# Fitting a minibinder to a ribbon-helix-helix protein

How can a binder cover nonpolar side chains without stranding the charged groups beside them? That was the problem posed by this site on a bacterial ribbon-helix-helix domain-containing protein, where leucines and aromatic rings lay among glutamates and arginines. Nonpolar surface generally benefits from burial, whereas a charge needs water or a polar partner.

Target sequence: MEKRSVSLAGHRTSVALEPEFWQAIDEIAAERGVSLAGLIAEIDRSRDETNLASALRLMVLARYRPSPGTGD

Starting 94-residue minibinder: SNLRELIRLLKEAAERVEDPLYREVVRSVVKGAEKSRGAEQVLNLVLAIAALEDLGIPIEKYKSKFVGYSRAYIEKALSLGKALLRTLLAEAAQ

Predicted complex (target, then binder):
Amino acid sequence: MEKRSVSLAGHRTSVALEPEFWQAIDEIAAERGVSLAGLIAEIDRSRDETNLASALRLMVLARYRPSPGTGD
Amino acid sequence: SNLRELIRLLKEAAERVEDPLYREVVRSVVKGAEKSRGAEQVLNLVLAIAALEDLGIPIEKYKSKFVGYSRAYIEKALSLGKALLRTLLAEAAQ
């Protein structure tokens, strides 16, 4: 587990995730041209009842979604 | 076939797991897979599969049930699931 602190809505928030997930999140932030804090803030605002770490993990998995089905 | 068969197979596999910590984790994530869809369902399923693999159980028959998913996606999802499994096992042991 690797912990990172970010400012969310004026508060310092600590998020602990596996290094593999942090690597993917850093890549997503770079691809979108946004800061890590900005990306995490976006996910924090859009999540439902899922805790922040879980919401970030789901965002990472959704990035690797299967290609649209072409074999019918 | 769809993910219903995979869920059924994983429920059966969970009941054969001797380690009570792994058994509870597999039961929990399989229940999560039943109640979810999309990426959340996939994550729950690969967590169960990662737990079985960690126990030395052959997993190809479970992976093959991801019809309509690329092999690369399922391998990546499983890799991420293995990382998360370590966290879940540590939390369950406390």
């Amino acid at each position: 587990m690797e912990k990172r602190s970010v400012s969310l809505a004026g508060h310092r928030t600590s998020v602990a995730l596996e290094p593999e997930f942090w690597q993917a999140i850093d890549e997503i932030a770079a691809e979108r041209g946004v800061s890590l804090a900005g990306l995490i803030a976006e996910i924090d605002r859009s999540r439902d009842e899922t805790n922040l770490a879980s919401a970030l993990r789901l965002m990472v998995l959704a990035r690797y979604r299967p290609s649209p089905g072409t074999g019918d | 076939s769809n993910l219903r068969e995979l869920i059924r197979l994983l429920k059966e596999a969970a009941e054969r797991v001797e380690d009570p910590l792994y058994r509870e984790v597999v039961r929990s994530v399989v229940k999560g897979a039943e109640k979810s869809r999309g990426a959340e369902q996939v994550l729950n399923l690969v967590l169960a599969i990662a737990a079985l693999e960690d126990l030395g159980i052959p997993i190809e028959k479970y992976k093959s049930k991801f019809v309509g998913y690329s092999r690369a996606y399922i391998e990546k999802a499983l890799s991420l699931g293995k990382a998360l499994l370590r966290t879940l096992l540590a939390e369950a042991a406390q």

Structures and effects on binding alike came from computational prediction, and none was measured.

The starting binder laid helix 3 against target L58, L61 and A62, while helix 5 reached from target Y64, R65 and P66 across to M1, E18, E20 and F21. Each mutant was built on and compared with the current lead, the best design up to that point. Swaps always refer to the binder.

## L84K/T87R

Predicted affinity for the L84K/T87R mutant fell sharply. Binder L84 had rested against target R57, while binder T87 touched target M1 and hydrogen-bonded to target E18. The mutant could not be placed reliably, so its contacts were unknown. Lysine beside arginine may have brought repulsion, and the threonine's hydrogen bond may have been missed, but the two effects could not be separated.

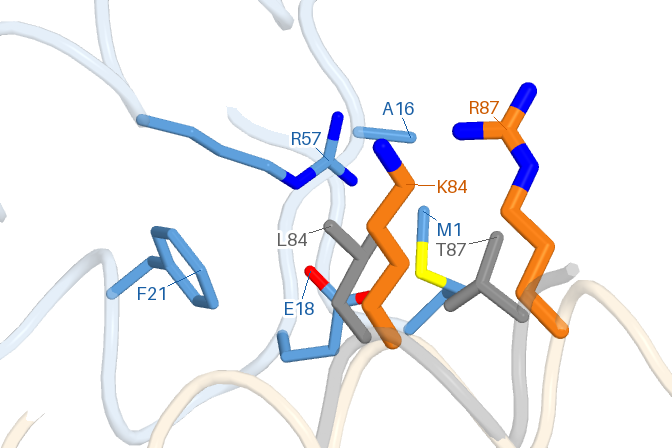
L84K/T87R, with old side chains in gray, new ones in orange, and target residues including M1, E18 and R57 in blue. Here and below, any dashes link polar atoms that lie close in one sampled model; the text follows the consensus of the predictions, so the two can differ.

## Y73V/A83H

With Y73V/A83H, the binder was predicted to hold the target far more loosely. Binder Y73 had spread over target L61, Y64, R65 and P66, and binder A83 had sat against target E18 and E20. No dependable complex emerged. Valine has much less reach than tyrosine, and histidine needs more room than alanine, so either could have spoiled the fit.

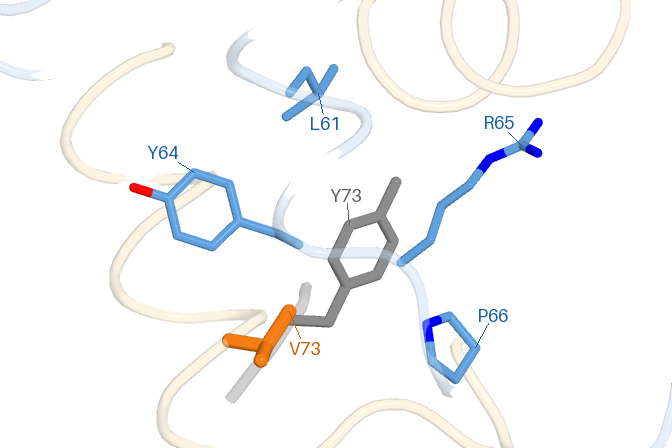
Y73V beside target L61, Y64, R65 and P66.

## A83H

The A83H mutant was expected to lose much of the current lead's affinity. Even with binder Y73 intact, its placement was uncertain, suggesting that the space against target E18 and E20 could take a methyl group but not a ring. Histidine alone was thus enough for a large loss, which left the effect of Y73V unresolved.

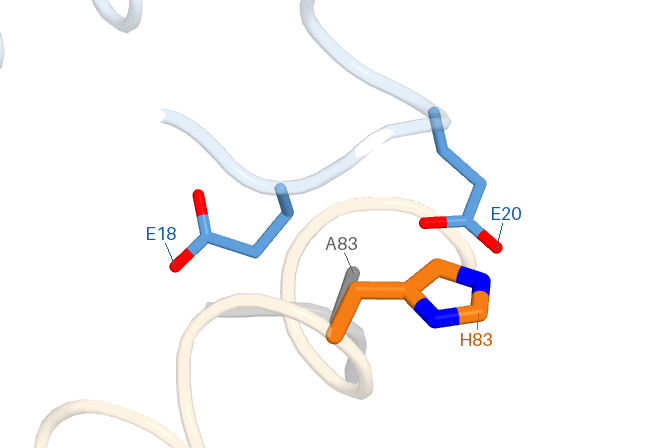
A83H beside target E18 and E20.

## A39L/L80K

Computed affinity dropped steeply for A39L/L80K. Binder A39 had nestled against target L61 and A62, and binder L80 against target E20 and F21. The mutant had no trustworthy binding geometry. Leucine may have crowded helix 3, or lysine may have put a charge against the target's phenylalanine at a cost the nearby glutamate could not repay.

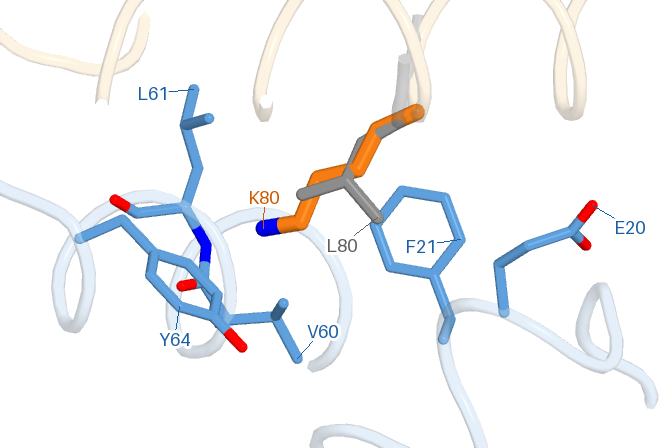
L80K laid onto the earlier design's pose, near target E20, F21, L61 and Y64.

## L43F/Y73M

Carrying L43F/Y73M, the binder was modelled as binding much more weakly. Binder L43 and Y73 had both leaned on target L61, from different helices. Both replacements were hydrophobic, yet no convincing arrangement was found. Shape therefore seemed to matter as well as nonpolar character, although neither swap was tested alone.

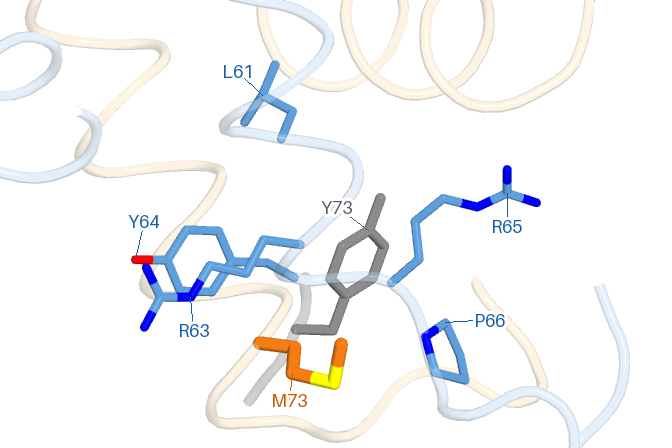
Y73M with target L61, Y64, R65 and P66.

## E40N/L80N

The E40N/L80N mutant was predicted to give up a great deal of affinity. Binder E40 had lain against target L58, a reminder that glutamate has carbon atoms to pack with. The new contacts could not be established, but asparagine would offer less nonpolar surface both there and at binder position 80, facing target F21. The starting design remained the current lead.

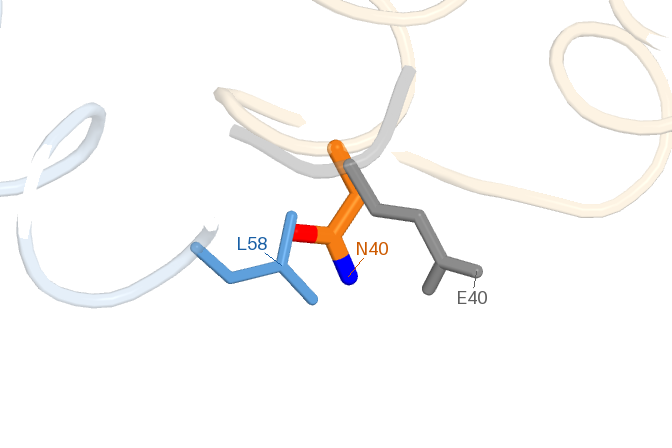
E40N laid onto the earlier design's pose, next to target L58.

## S79Y

Predicted affinity for the S79Y mutant rose sharply. Binder S79 had made no consistent contact, whereas tyrosine reached target E20 and packed against it. Further along helix 5, binder Y73 gained a hydrogen bond to the backbone of target L61.

An aromatic ring can lie along a glutamate's carbon stem while leaving its charge in water, which plausibly explained the benefit. As the only swap, S79Y earned the credit, and this mutant became the current lead.

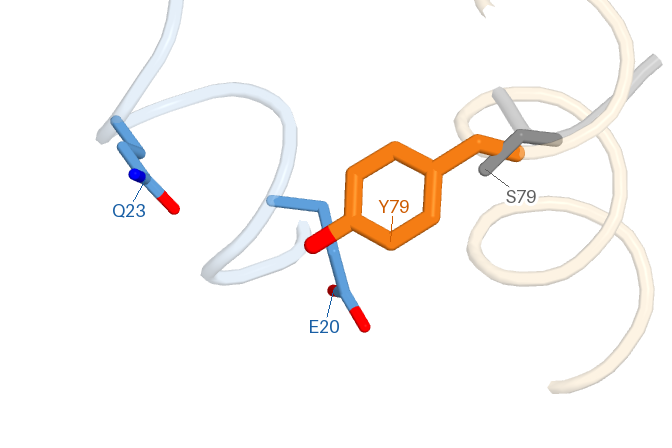
S79Y beside target E20 and Q23.

## Y73N/L84W

With Y73N/L84W added, the binder was expected to bind more loosely. Asparagine at binder position 73 still touched target Y64 and hydrogen-bonded to its backbone, but gave up target L61, R65 and P66. Binder W84 kept target R57 and added target F21.

Elsewhere, binder L43 gained target L58 and binder L80 gained target Y64, while binder A39 lost target L61. The new packing apparently did not pay for the rearrangement, and the pair was set aside.

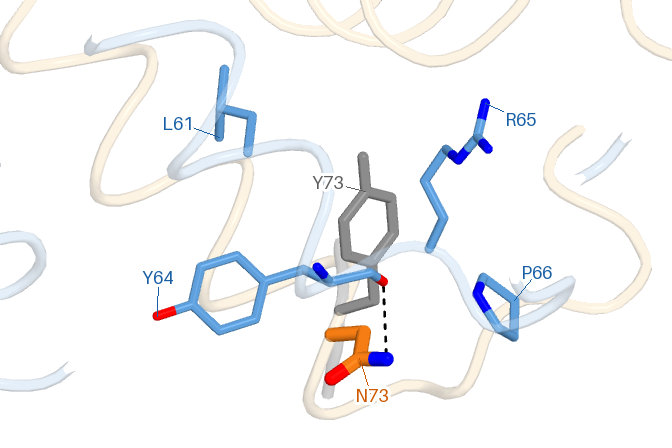
Y73N among target L61, Y64, R65 and P66.

## E40Y/L84Y

The E40Y/L84Y mutant was computed to lose affinity. Binder Y40 met target L58, as the glutamate had. Binder Y84 touched target E18 as well as R57, and binder T87 picked up target M1. However, binder Y73 lost both its packing and its hydrogen bond with target L61. The added bulk may have shifted helix 5, trading contacts at one end for those at the other.

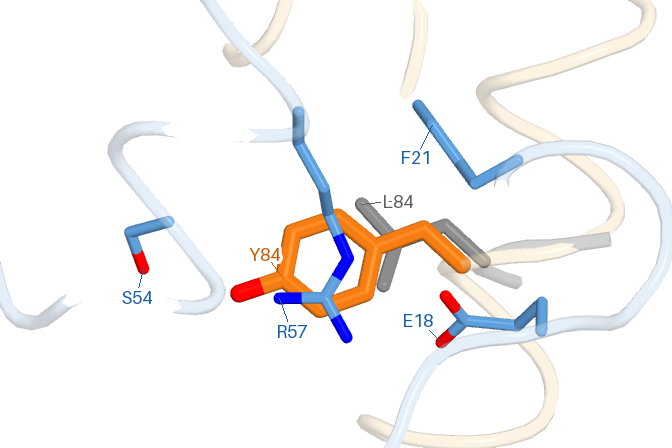
L84Y with target E18, F21, S54 and R57.

## V42L/L84F

Modelled affinity went up for V42L/L84F. Binder V42 had touched only target L61, and the longer leucine also reached target Y64 and R65. Binder F84 kept target R57 and added target F21. Binder L80 gained target Y64, although binder Y73 let go of target L61 and R65, hydrogen bond included.

Phenylalanine can pack against both an aromatic ring and an arginine, without tryptophan's bulk or tyrosine's hydroxyl. That may have helped, but so may the leucine's reach. Both swaps joined S79Y in the current lead.

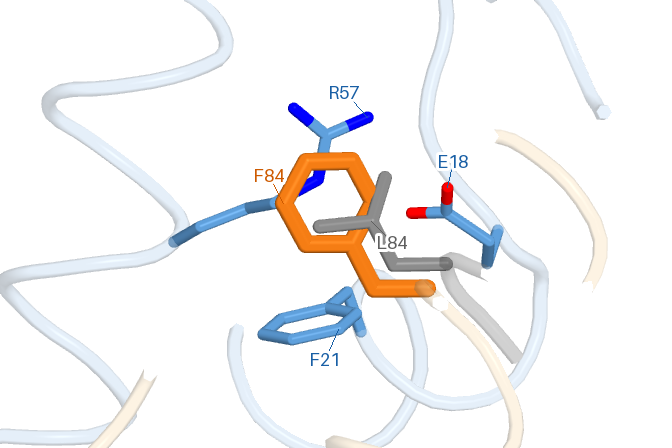
L84F with target E18, F21 and R57.

## A77M/L80D

On this binder, A77M/L80D was predicted to loosen binding greatly. Binder A77 had only grazed target L61 and Y64, while binder L80 sat among target E20, F21, L61 and Y64. The mutant found no reliable position. Aspartate would put a negative charge in largely nonpolar surroundings and next to a glutamate, a likely penalty, though crowding by methionine could also have contributed.

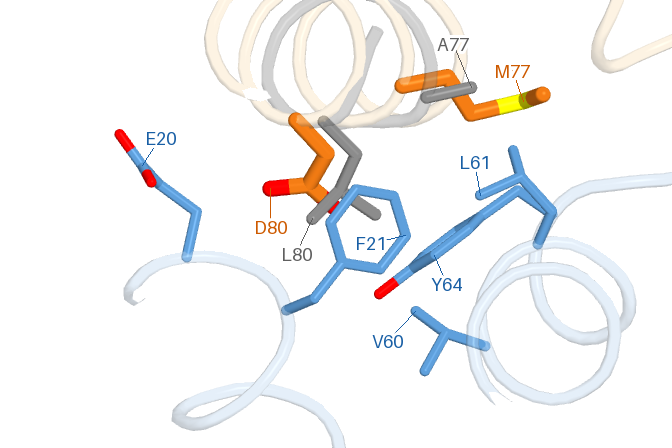
A77M/L80D laid onto the earlier design's pose, near target E20, F21, L61 and Y64.

## F84N

The F84N mutant was expected to lose affinity. Asparagine stayed against target R57 and formed a hydrogen bond to target E18, but no longer reached target F21. Binder Y73 regained its bond to the backbone of target L61 and its packing on target R65 and P66, while binder L42 lost target Y64 and binder Y69 lost target R65.

This single swap suggested that aromatic packing at binder position 84 was worth more than the added hydrogen bonds.

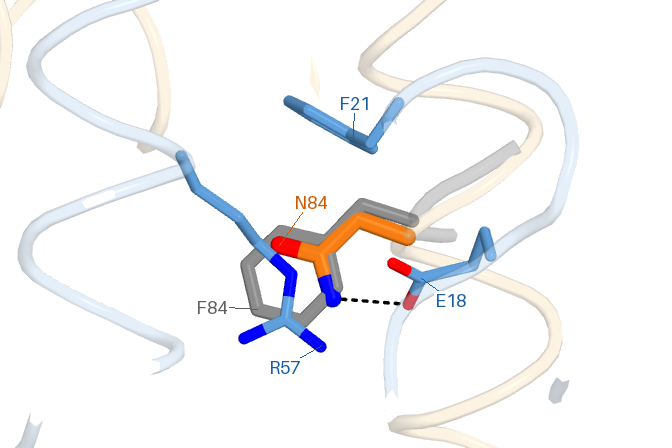
F84N beside target E18, F21 and R57.

## A83L/F84Y

Predicted affinity for A83L/F84Y plunged. Binder A83 had fitted against target E18 and E20, and binder F84 against target F21 and R57. With no credible complex to inspect, crowding by leucine was a reasonable guess, given A83H. The tyrosine's hydroxyl could not be ruled out as a cause.

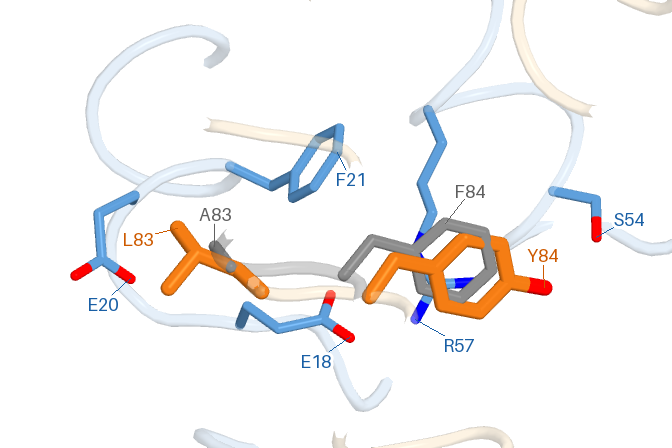
A83L/F84Y with target E18, E20, F21 and R57.

## E40G/L80H

With E40G/L80H, the binder was computed to grip the target far more weakly. Its placement was unresolved, leaving only the old contacts as a guide. Glycine removed the side chain that had met target L58, and it also tends to destabilize helices. Histidine put a polar ring where binder L80 had fitted among target F21, L61 and Y64. Either could have been costly.

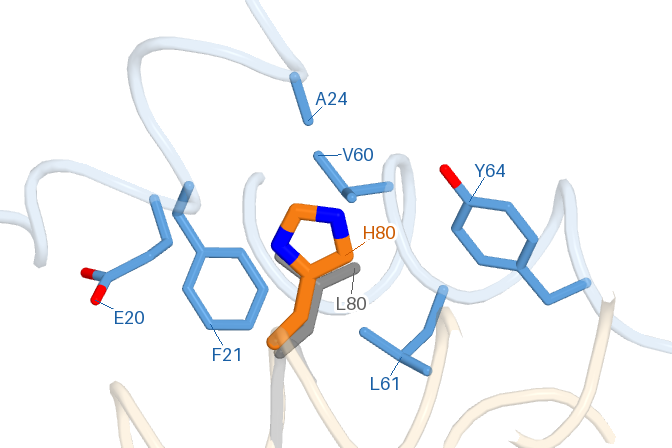
L80H laid onto the earlier design's pose, among target E20, F21, V60, L61 and Y64.

## A39E/Y69F

The A39E/Y69F mutant was predicted to lose affinity. Binder E39 retained target L61 and A62 and formed a salt bridge with target R65. In a binder loop, Y69 had rested on target R65 and P66, but phenylalanine merely brushed the arginine. Binder Y73 picked up both those residues, while binder L42 lost target Y64. Exposed salt bridges often yield little, and this one may not have covered the lost packing.

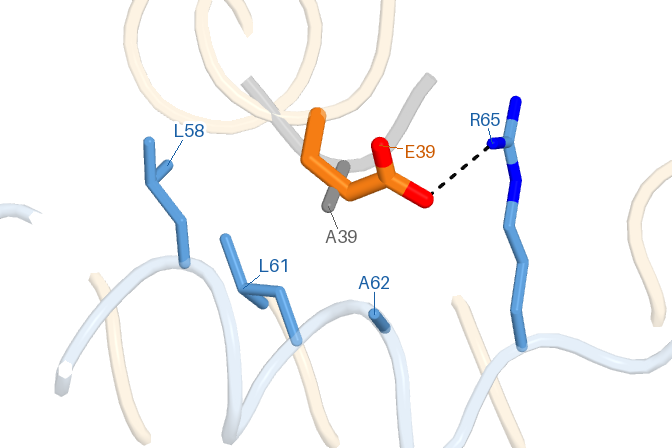
A39E near target L58, L61, A62 and R65.

## N44Y/Y73N

Computed affinity rose for N44Y/Y73N. Binder position 44 made no lasting contact with the target as either residue, and binder position 73 lay against target Y64 both before and after. The contacts did not explain the gain.

Y73N had earlier appeared in a losing pair, on a different background, so that result had been no verdict on the swap itself. Both swaps were carried into the current lead.

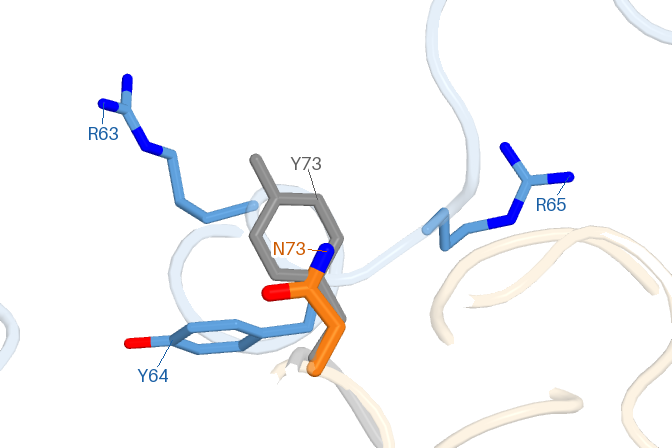
Y73N beside target R63, Y64 and R65.

## S1N/N73M

Given S1N/N73M, the binder was modelled as binding more loosely. At the binder's first residue, a glancing touch with target D72 disappeared. Binder M73 kept target Y64 and added target R65 and P66, and binder L42 also gained target R65. Broader contact did not make a better design here, and the reason was not evident.

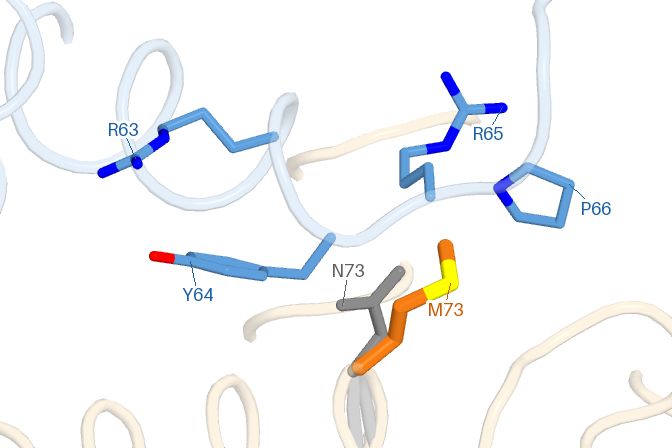
N73M with target R63, Y64, R65 and P66.

## A39Q/A83T

The A39Q/A83T mutant was expected to suffer a large loss of affinity. Binder A39 had been tucked against target L58, L61 and A62, and binder A83 against target E18 and E20. No well-defined complex resulted. Since the similarly sized glutamate had been accommodated at binder position 39, the branched threonine was the likelier source of strain, though neither swap was isolated.

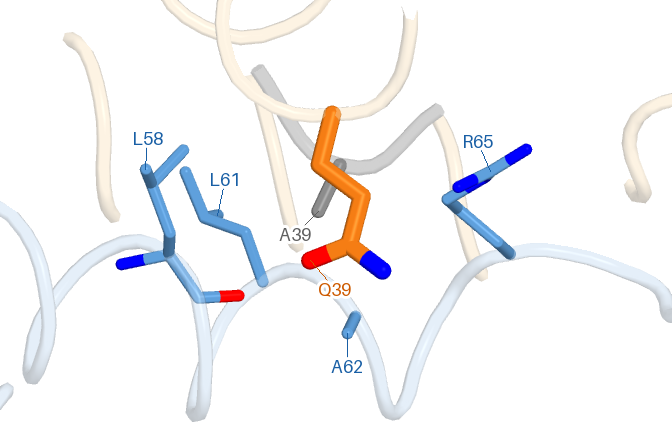
A39Q near target L58, L61, A62 and R65.

## V42L/N44Y/Y73N/S79Y/L84F

The best design overall was the N44Y/Y73N mutant, which also carried S79Y and V42L/L84F. It was predicted to bind far better than the start, and its interface was modelled with confidence.

Final sequence: SNLRELIRLLKEAAERVEDPLYREVVRSVVKGAEKSRGAEQLLYLVLAIAALEDLGIPIEKYKSKFVGYSRANIEKALYLGKAFLRTLLAEAAQ

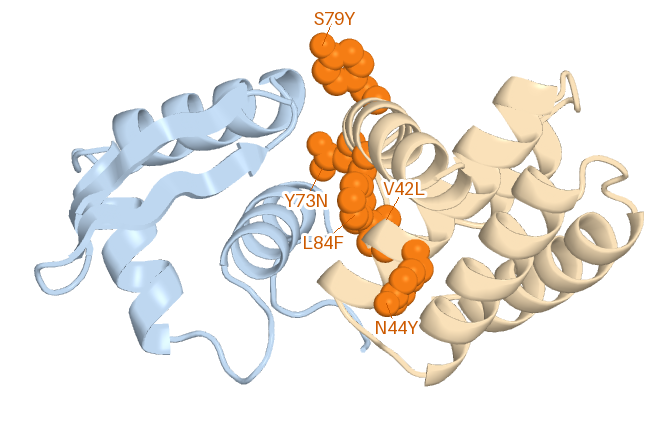
The whole final complex, with the target in pale blue, the binder in pale orange and side chains that differ from the start as orange spheres.

## What this target wants from a binder

The predictions favored a nonpolar center. Binder L80 lay among target F21, V60, L61 and Y64, and binder F84 met target F21 and R57, where it outperformed asparagine. On helix 3, binder A39, E40, L42 and L43 together covered target L58 and L61.

Along the target's acidic edge, they favored tyrosine at binder position 79, the clearest single gain, and a small alanine at 83. Polar partners completed that edge, with binder R86 forming a salt bridge to target E20 and binder T87 a hydrogen bond to target E18. At the other end, binder Y69, N73 and K76 gathered around target Y64, although the asparagine was favored only together with N44Y.

The predictions argued against enlarging binder A83 and, from paired swaps only, against polar or charged replacements for binder L80 and larger residues in place of binder A39. Extra hydrogen bonds, salt bridges or packing did not reliably raise predicted affinity, so each was best weighed against what the rest of the interface gave up.